A tyrosine on one helix of the target, a DUF1828 domain-containing protein, marks a site where leucines lie among acidic side chains. The binder is a nanobody, and both chains are numbered sequentially. All structures and outcomes here are computed predictions, not measurements, and real binding may differ.

Target sequence: MSLFEKQINHYYNETGLERFNKLYSIEYVTNFEDNEGDGITYSQDVNRGTYSDDGNCIYLLSLETDNWVRVAERICNRYGCELDVDNEELVAKEDYILVQTMLAIYAWIEFKEG

Starting nanobody: QVQLQESGGGLVQAGGSLRLSCTTSGFTMSRYIISWFRQAPGEEREFVGEIMSGHSAARYADSVKGRFTISRDNAKNTFYLQMNSLKTEDTAVYYCARRPPGADRGATESYDPWGQGTQVTVSS

Modelled complex:
């Protein structure tokens, strides 16, 4: 079991509203922190098996640049992550792809602040 | 039963400050955005600012940037709108509303629920 896997807790969470066929998800909590100092979390859609940042990473990016779509697309293409522009979230088939992409985006934000 | 309730409105003189509260209850989802809107009589509803659950950074309309601050207190399930340097054009009924991340922020149907509203009146 990798160190990353030892750092993840599982629990079920329900999401609402009609655009969101994602009635049930498993939330994962990592030991990594975002740029606000909060623990990075992500979720897995129970039905599809795909992973999402639930819009958290994209939200923080969108606060830092009006050009966030291009920034996120470039980073996503490098790591194999999908950008869902309409839902303003990251989606990936594997959680390591998602987490690597999120960490790369947070690093981009940090350098811009420095 | 999912509910939002605004409070803290009132009469204040121009240049003054007021803090509105939006108390949440019955939420089962962990990820959502709380948006503040305002509506003056005869006007369309105007976006003021918003914050995503779990975050401390917020987004604001240009008309209120630097004067208004959104914050939260997770222990009290409450979001705040701190309004400073108030102007007479800030007079309106203020609403809080919930939407999921990624939903169209300009579409009324993206928000469920809406609060009942709280009146803010800024006198000159």
């Amino acid at each position: 079991m990798s160190l990353f896997e030892k750092q993840i807790n599982h629990y079920y969470n329900e999401t609402g509203l009609e655009r969101f066929n994602k009635l049930y998800s498993i939330e994962y909590v990592t030991n990594f922190e975002d740029n606000e100092g909060d623990g990075i979390t992500y979720s897995q859609d129970v039905n599809r098996g795909t992973y999402s940042d639930d819009g958290n990473c994209i939200y923080l990016l969108s606060l830092e640049t009006d050009n966030w779509v291009r920034v996120a697309e470039r980073i996503c293409n490098r790591y194999g992550c999908e950008l869902d522009v309409d839902n303003e979230e990251l989606v990936a088939k594997e959680d390591y792809i998602l987490v690597q992409t999120m960490l790369a985006i947070y690093a981009w934000i940090e350098f811009k602040e420095g | 039963q999912v509910q939002l309730q605004e409070s803290g409105g009132g009469l204040v003189q121009a240049g003054g400050s007021l803090r509105l509260s939006c108390t949440t209850s019955g939420f089962t989802m962990s990820r959502y955005i709380i948006s503040w809107f305002r509506q003056a009589p005869g006007e369309e509803r105007e976006f003021v600012g918003e914050i995503m659950s779990g975050h401390s950074a917020a987004r604001y309309a240009d008309s209120v940037k630097g004067r208004f601050t959104i914050s939260r207190d997770n222990a009290k399930n409450t979001f705040y709108l701190q309004m400073n340097s108030l102007k007479t054009e800030d007079t309106a009924v203020y609403y809080c509303a919930r939407r999921p991340p990624g939903a169209d922020r300009g579409a009324t149907e993206s928000y469920d629920p809406w609060g009942q509203g709280t009146q803010v009146t800024v006198s000159s």

That tyrosine is target Y59, and nanobody M52 and H55, both in CDR2, rest against it. In CDR1, R31 pairs with target E27, while CDR3 reaches target L17, R19, F20 and E88. Each mutant is compared with the parent sequence, meaning the best design so far. Replacements always refer to the nanobody.

Is R59F predicted to improve complementarity with the target? No, modelled binding worsens. In CDR2, R59 lies against target L63. A phenyl ring might seem a good partner for leucine, yet the mutant cannot be placed reliably, which suggests that hydrophobicity alone is not enough here.

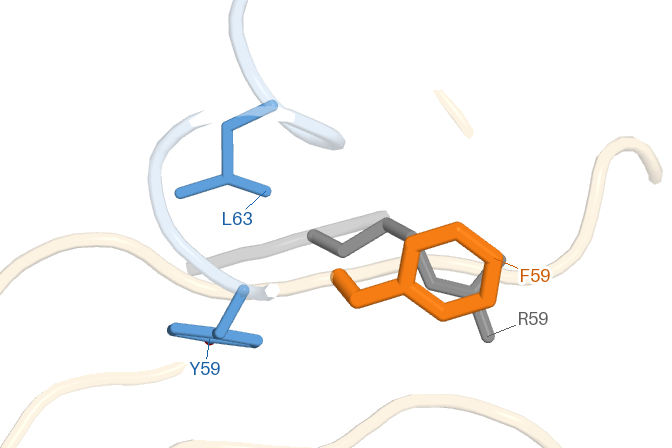
R59F is shown beside target Y59 and L63, with the old side chain gray, the new one orange and target residues blue. These views use one predicted model apiece and draw its polar contacts as dashes; only those that persist from model to model count as bonds in the text.

For H55G/P100R, in which direction does predicted binding move? Downward. Nanobody H55 hydrogen-bonds to target E36 and N56 and leans on Y59 and L60, while P100 in CDR3 meets target R19 and F20. The mutant has no dependable pose. Glycine removes a well-connected side chain, but either replacement could be responsible.

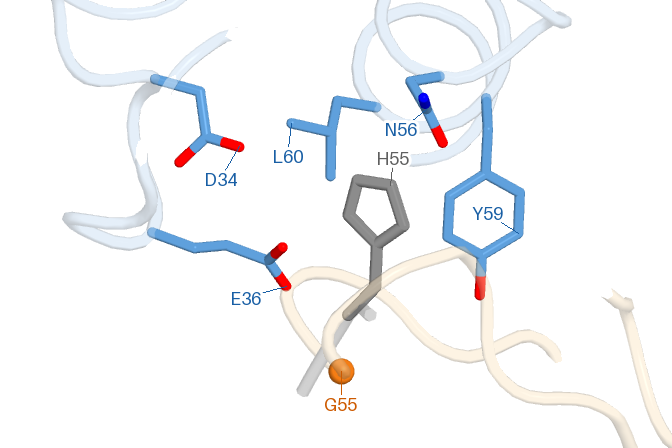
H55G is overlaid on the parent's pose, near target E36, N56, Y59 and L60.

Does R31Q/A58K leave binding intact? No, it is expected to impair it. Nanobody R31 forms a salt bridge with target E27, hydrogen-bonds to T41 and touches D54; A58 in CDR2 only grazes target Y59 and L63. Neutral glutamine cannot keep a salt bridge, a plausible cost, though the new contacts are uncertain and lysine may contribute.

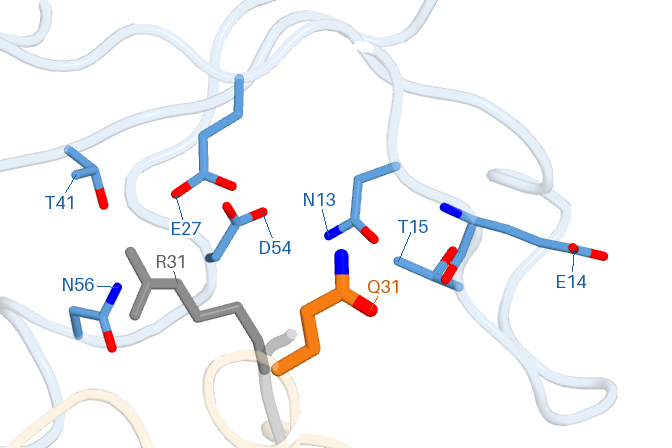
R31Q is overlaid on the parent's pose, near target E27, T41 and D54.

Is R31Q/R59M predicted to be a stronger binder, a weaker binder or unchanged? A weaker binder. The arginines facing target E27 and L63 both give way to neutral residues, and no convincing arrangement emerges. Losing positive charge may hurt beside this acidic surface, although the two effects cannot be separated.

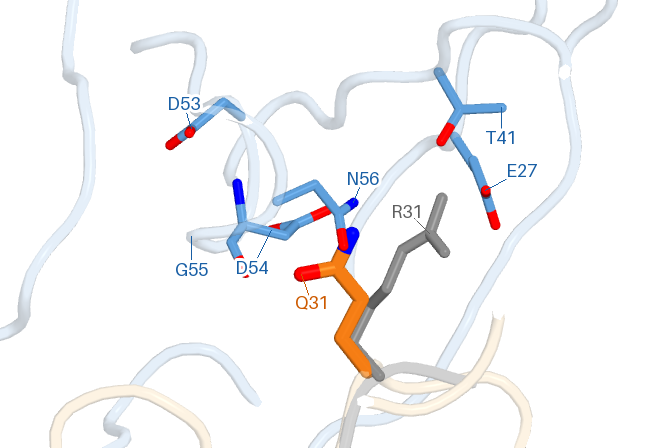
R31Q is superimposed on the parent's pose, with target E27, T41, D54 and N56.

Does S30Y/S56M confer better recognition of the target? No, predicted recognition worsens. In CDR1, S30 only brushes target E27, whereas S56 in CDR2 hydrogen-bonds to target E36 through both backbone and side chain. Methionine lacks that hydroxyl and both replacements add bulk, but without a trustworthy pose the cause stays open.

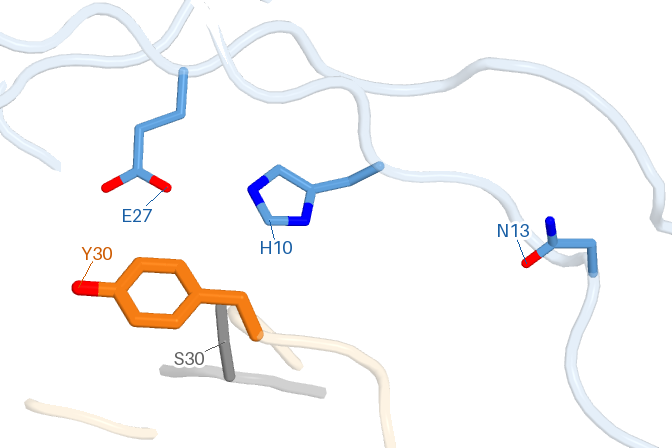
S30Y is shown with target H10, N13 and E27.

For predicted binding, is H55I an upgrade or a downgrade? A downgrade. Isoleucine could in principle cover target Y59 and L60, but its side chain cannot make histidine's hydrogen bonds to E36 and N56. The mutant's placement is unresolved, and this single replacement suggests that nanobody position 55 needs a polar group.

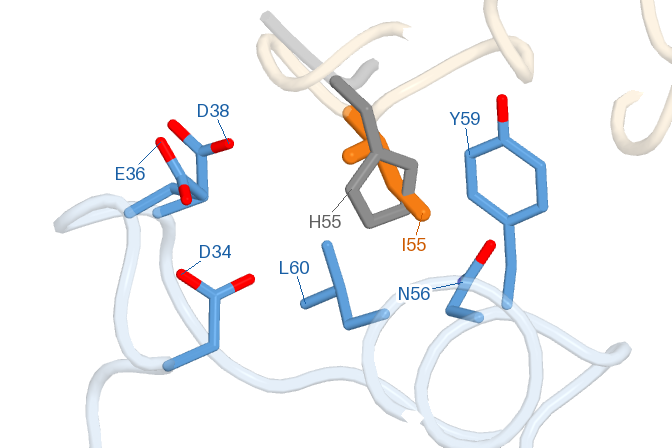
H55I is shown among target E36, N56, Y59 and L60.

Does A58V/R59K improve the fit at the interface? No, computed binding worsens. In the parent sequence, A58 skims target Y59 and L63, and R59 rests on that leucine. The mutant docks ambiguously despite keeping its charge, so valine's branching or the loss of arginine's broad guanidinium tip may be at fault.

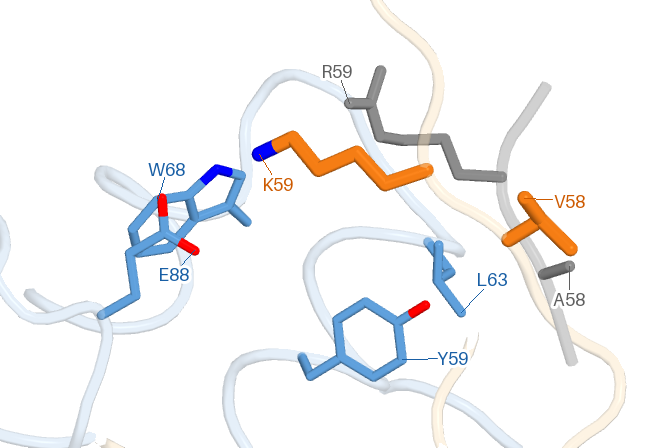
A58V/R59K is shown with target Y59, L63, W68 and E88.

Which way does S30R/H55Q move predicted binding? Upward: it improves. Where S30 hardly reached target E27, R30 forms a salt bridge with target D54, despite the like charge of target K22 nearby. Nanobody Q55 retains histidine's hydrogen bond to target N56 and its packing on Y59 and L60, but lets go of E36.

The pose also shifts: nanobody S56 trades target E36 for D38, nanobody A57 settles against E36, and R31 loses its salt bridge to target E27. The new charge pair may explain the gain, though neither replacement is tested alone. This mutant becomes the parent sequence.

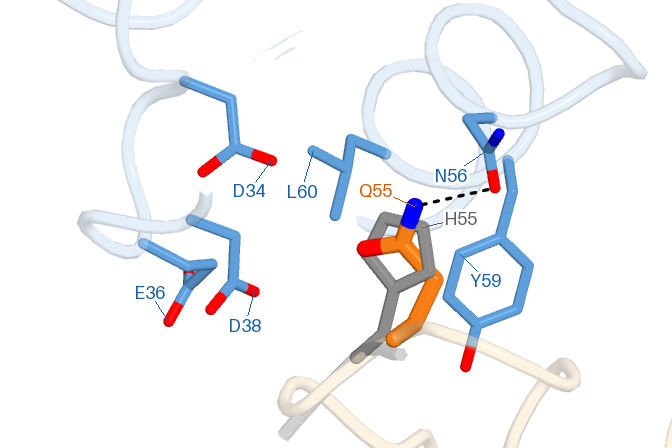
H55Q is shown among target E36, D38, N56, Y59 and L60.

Does binding survive R31Q/R59W intact? No, it is predicted to suffer badly. In the new parent sequence, R31 lies against target D54, and R59 hydrogen-bonds to target S62 while touching L63. No reliable complex emerges for the mutant. Rigid tryptophan may fit poorly where arginine reaches, but glutamine could share the blame.

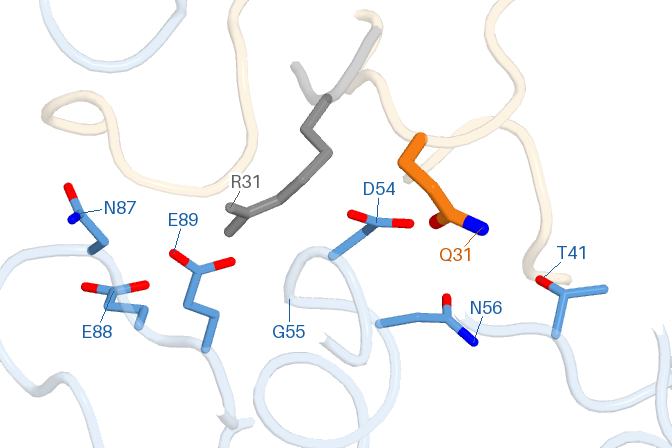
R31Q is shown near target T41, D54, G55 and N56.

Where does P101H belong: stronger binder, weaker binder or no change? A much stronger binder, by prediction. This CDR3 proline makes only glancing contact with target N87 and E88. Histidine nestles against target G55, Y59 and E88 and hydrogen-bonds to the E88 backbone, while nanobody A103 gains contact with target F20. A flat, polar ring probably fills space that proline leaves empty. P101H joins the parent sequence.

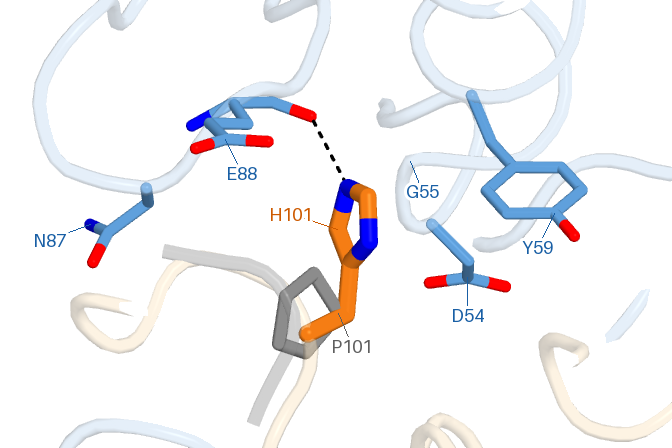
P101H is shown with target G55, Y59, N87 and E88.

Does P100R improve recognition of the target? No, predicted recognition is about the same. Proline's packing on target L17 and F20 gives way to a hydrogen bond from arginine to target N87. Nanobody A103 leaves F20 too, while R30 and H101 gain contacts with target Y11 and G55, respectively. Gains and losses seem to cancel, and the parent sequence stays.

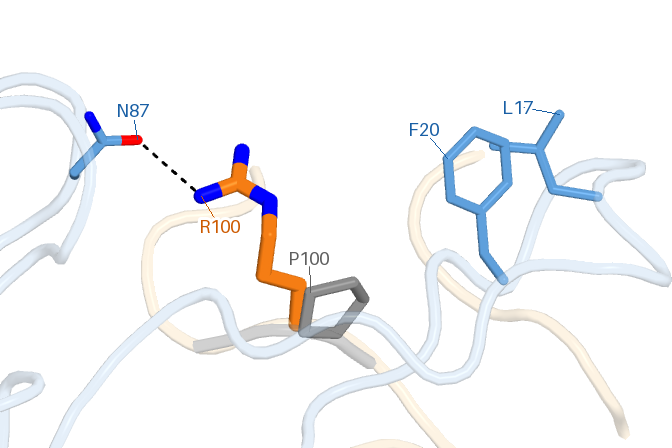
P100R is shown with target L17, F20 and N87.

Is M52R/R98K an upgrade or a downgrade? A steep downgrade in modelled binding. Nanobody R52 keeps methionine's packing on target G55, N56 and Y59 and even adds hydrogen bonds to D54 and N56. However, R98 in CDR3 has a salt bridge to target E14 that lysine fails to maintain, and contacts with target L17 and L60 are lost. Either replacement could be the cause; new hydrogen bonds do not guarantee a better design.

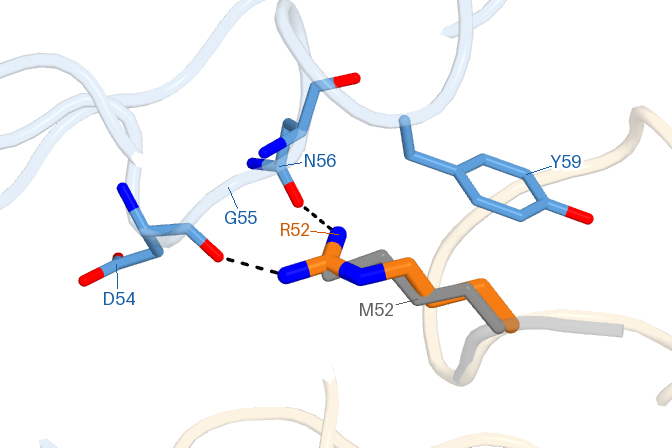
M52R is shown against target D54, G55, N56 and Y59.

Does T28N/I33T improve complementarity? No, predicted binding is essentially unchanged. In CDR1, T28 contacts target Y12 and I33 contacts target Y59. Asparagine merely grazes target Y11 and E14, and the new threonine finds no steady partner. Packing on target L17 and F20 also thins, but a new salt bridge from R31 to target D54 may help compensate. Neither replacement is kept.

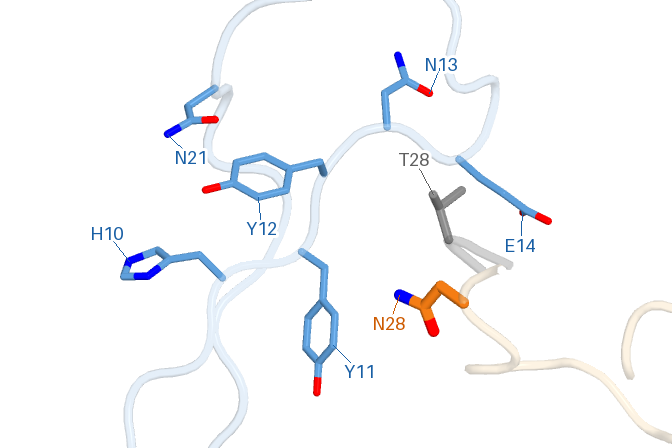
T28N is shown near target Y11, Y12 and E14.

For M29R/R31Y, what is the direction of any change? Sharply downward in computed binding. In CDR1, M29 lies against target Y12 and L17, whereas arginine there makes no lasting contact. Nanobody Y31 keeps R31's contact with target D54, adds N56 and hydrogen-bonds to T41. Losing methionine's hydrophobic packing therefore looks the likelier cause, though it is not isolated.

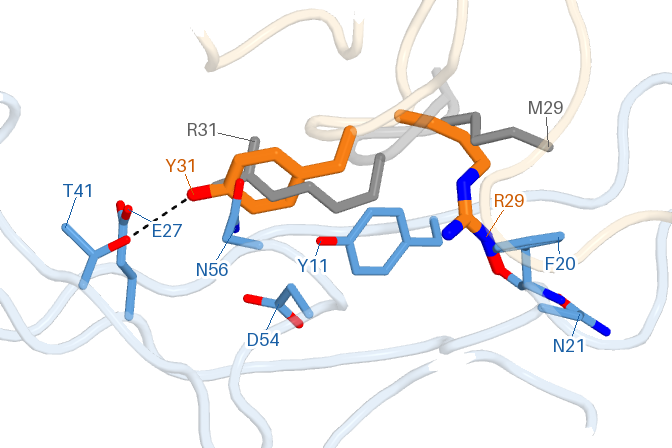
M29R/R31Y is shown with target Y11, F20, T41, D54 and N56.

Does R59K alone leave binding intact? No, it impairs predicted binding. Lysine still rests on target L63 but drops arginine's hydrogen bond to S62. Since the charge is conserved, the reach and bonding geometry of the guanidinium group probably matter.

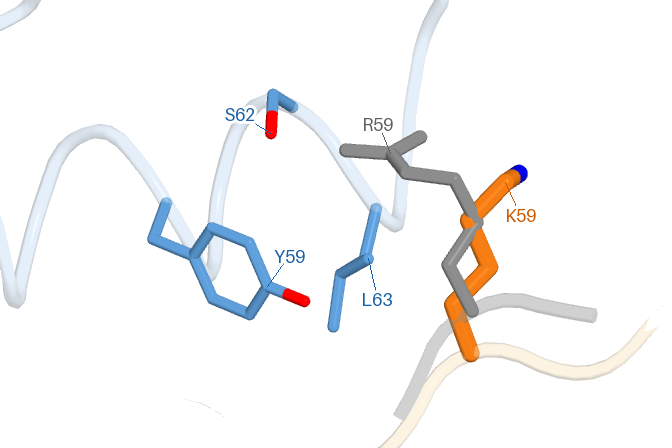
R59K is shown beside target Y59, S62 and L63.

Does R59H sort as stronger, weaker or unchanged? A far weaker binder is expected. Arginine spans target S62 and L63, and with histidine the nanobody finds no well-defined position. A short, mostly neutral ring presumably supplies neither the reach nor the charge, consistent with the other replacements here.

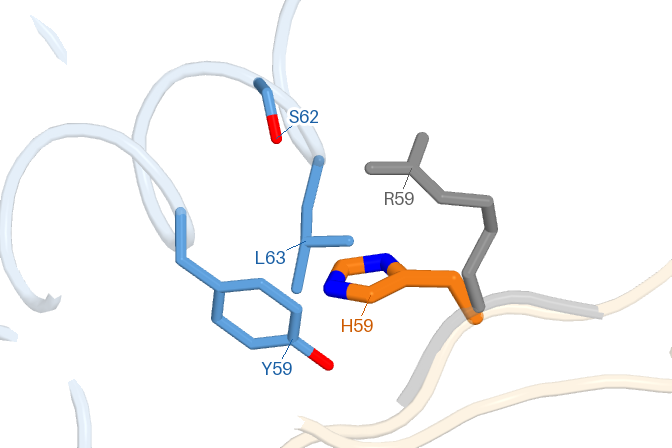
R59H is overlaid on the parent's pose, beside target Y59, S62 and L63.

Does R31Y/Q55H confer improved recognition? Yes, predicted recognition improves. Where R31 simply lies against target D54, tyrosine also covers N56 and hydrogen-bonds to E27. The restored H55 keeps glutamine's partners and regains target E36, which also bonds to the backbones of nanobody S56 and A57. These gains appear to outweigh lost contacts, including those with target L17 and D38. Both replacements are carried forward, and neither can be credited alone.

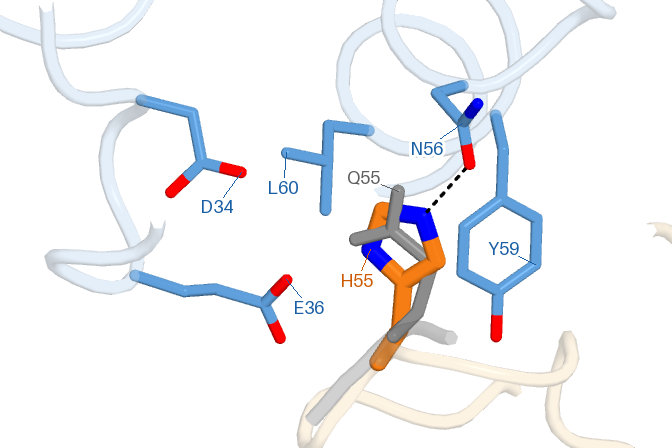
Q55H is shown among target E36, N56, Y59 and L60.

The best design overall is thus S30R/R31Y/P101H, with position 55 back at histidine. It is predicted to bind far better than the starting nanobody.

Final nanobody: QVQLQESGGGLVQAGGSLRLSCTTSGFTMRYYIISWFRQAPGEEREFVGEIMSGHSAARYADSVKGRFTISRDNAKNTFYLQMNSLKTEDTAVYYCARRPHGADRGATESYDPWGQGTQVTVSS

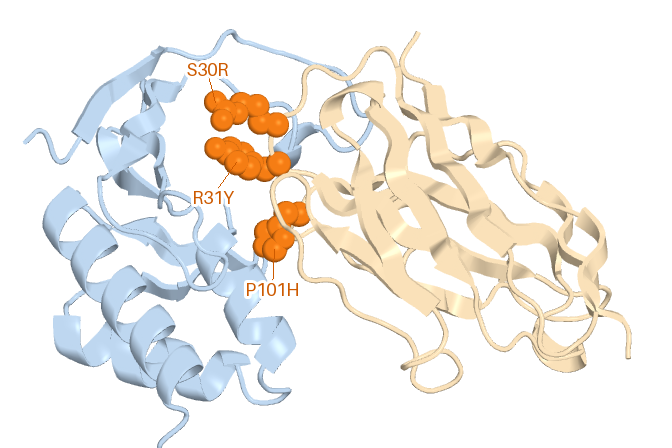
The whole final complex is shown with the target pale blue, the nanobody pale orange and the side chains of S30R/R31Y/P101H as orange spheres.

The predictions favor a binder that surrounds target Y59, here with I33, M52, H55 and H101. Histidine at 101 is the clearest single gain, combining ring packing with hydrogen bonds to the target's backbone. Nanobody position 55 suits a polar side chain that reaches target N56, and histidine there also engages E36. At nanobody position 59, arginine bridges target S62 and L63, and every mutant lacking it fares worse.

In CDR1, the favored combination is arginine at 30 and tyrosine at 31, both meeting target E27 in the final complex, with methionine at 29 against target Y12. In CDR3, R98 pairs with target E14. Support for these choices, and for M52, comes only from paired replacements. Nanobody positions 28, 33 and 100 tolerate the changes tried without benefiting. The predictions argue against replacing R59, even with lysine, and against removing the polar group at 55. More tentatively, they disfavor turning M29 or M52 into arginine: even on an acidic target, positive charge seems to help only where it fits.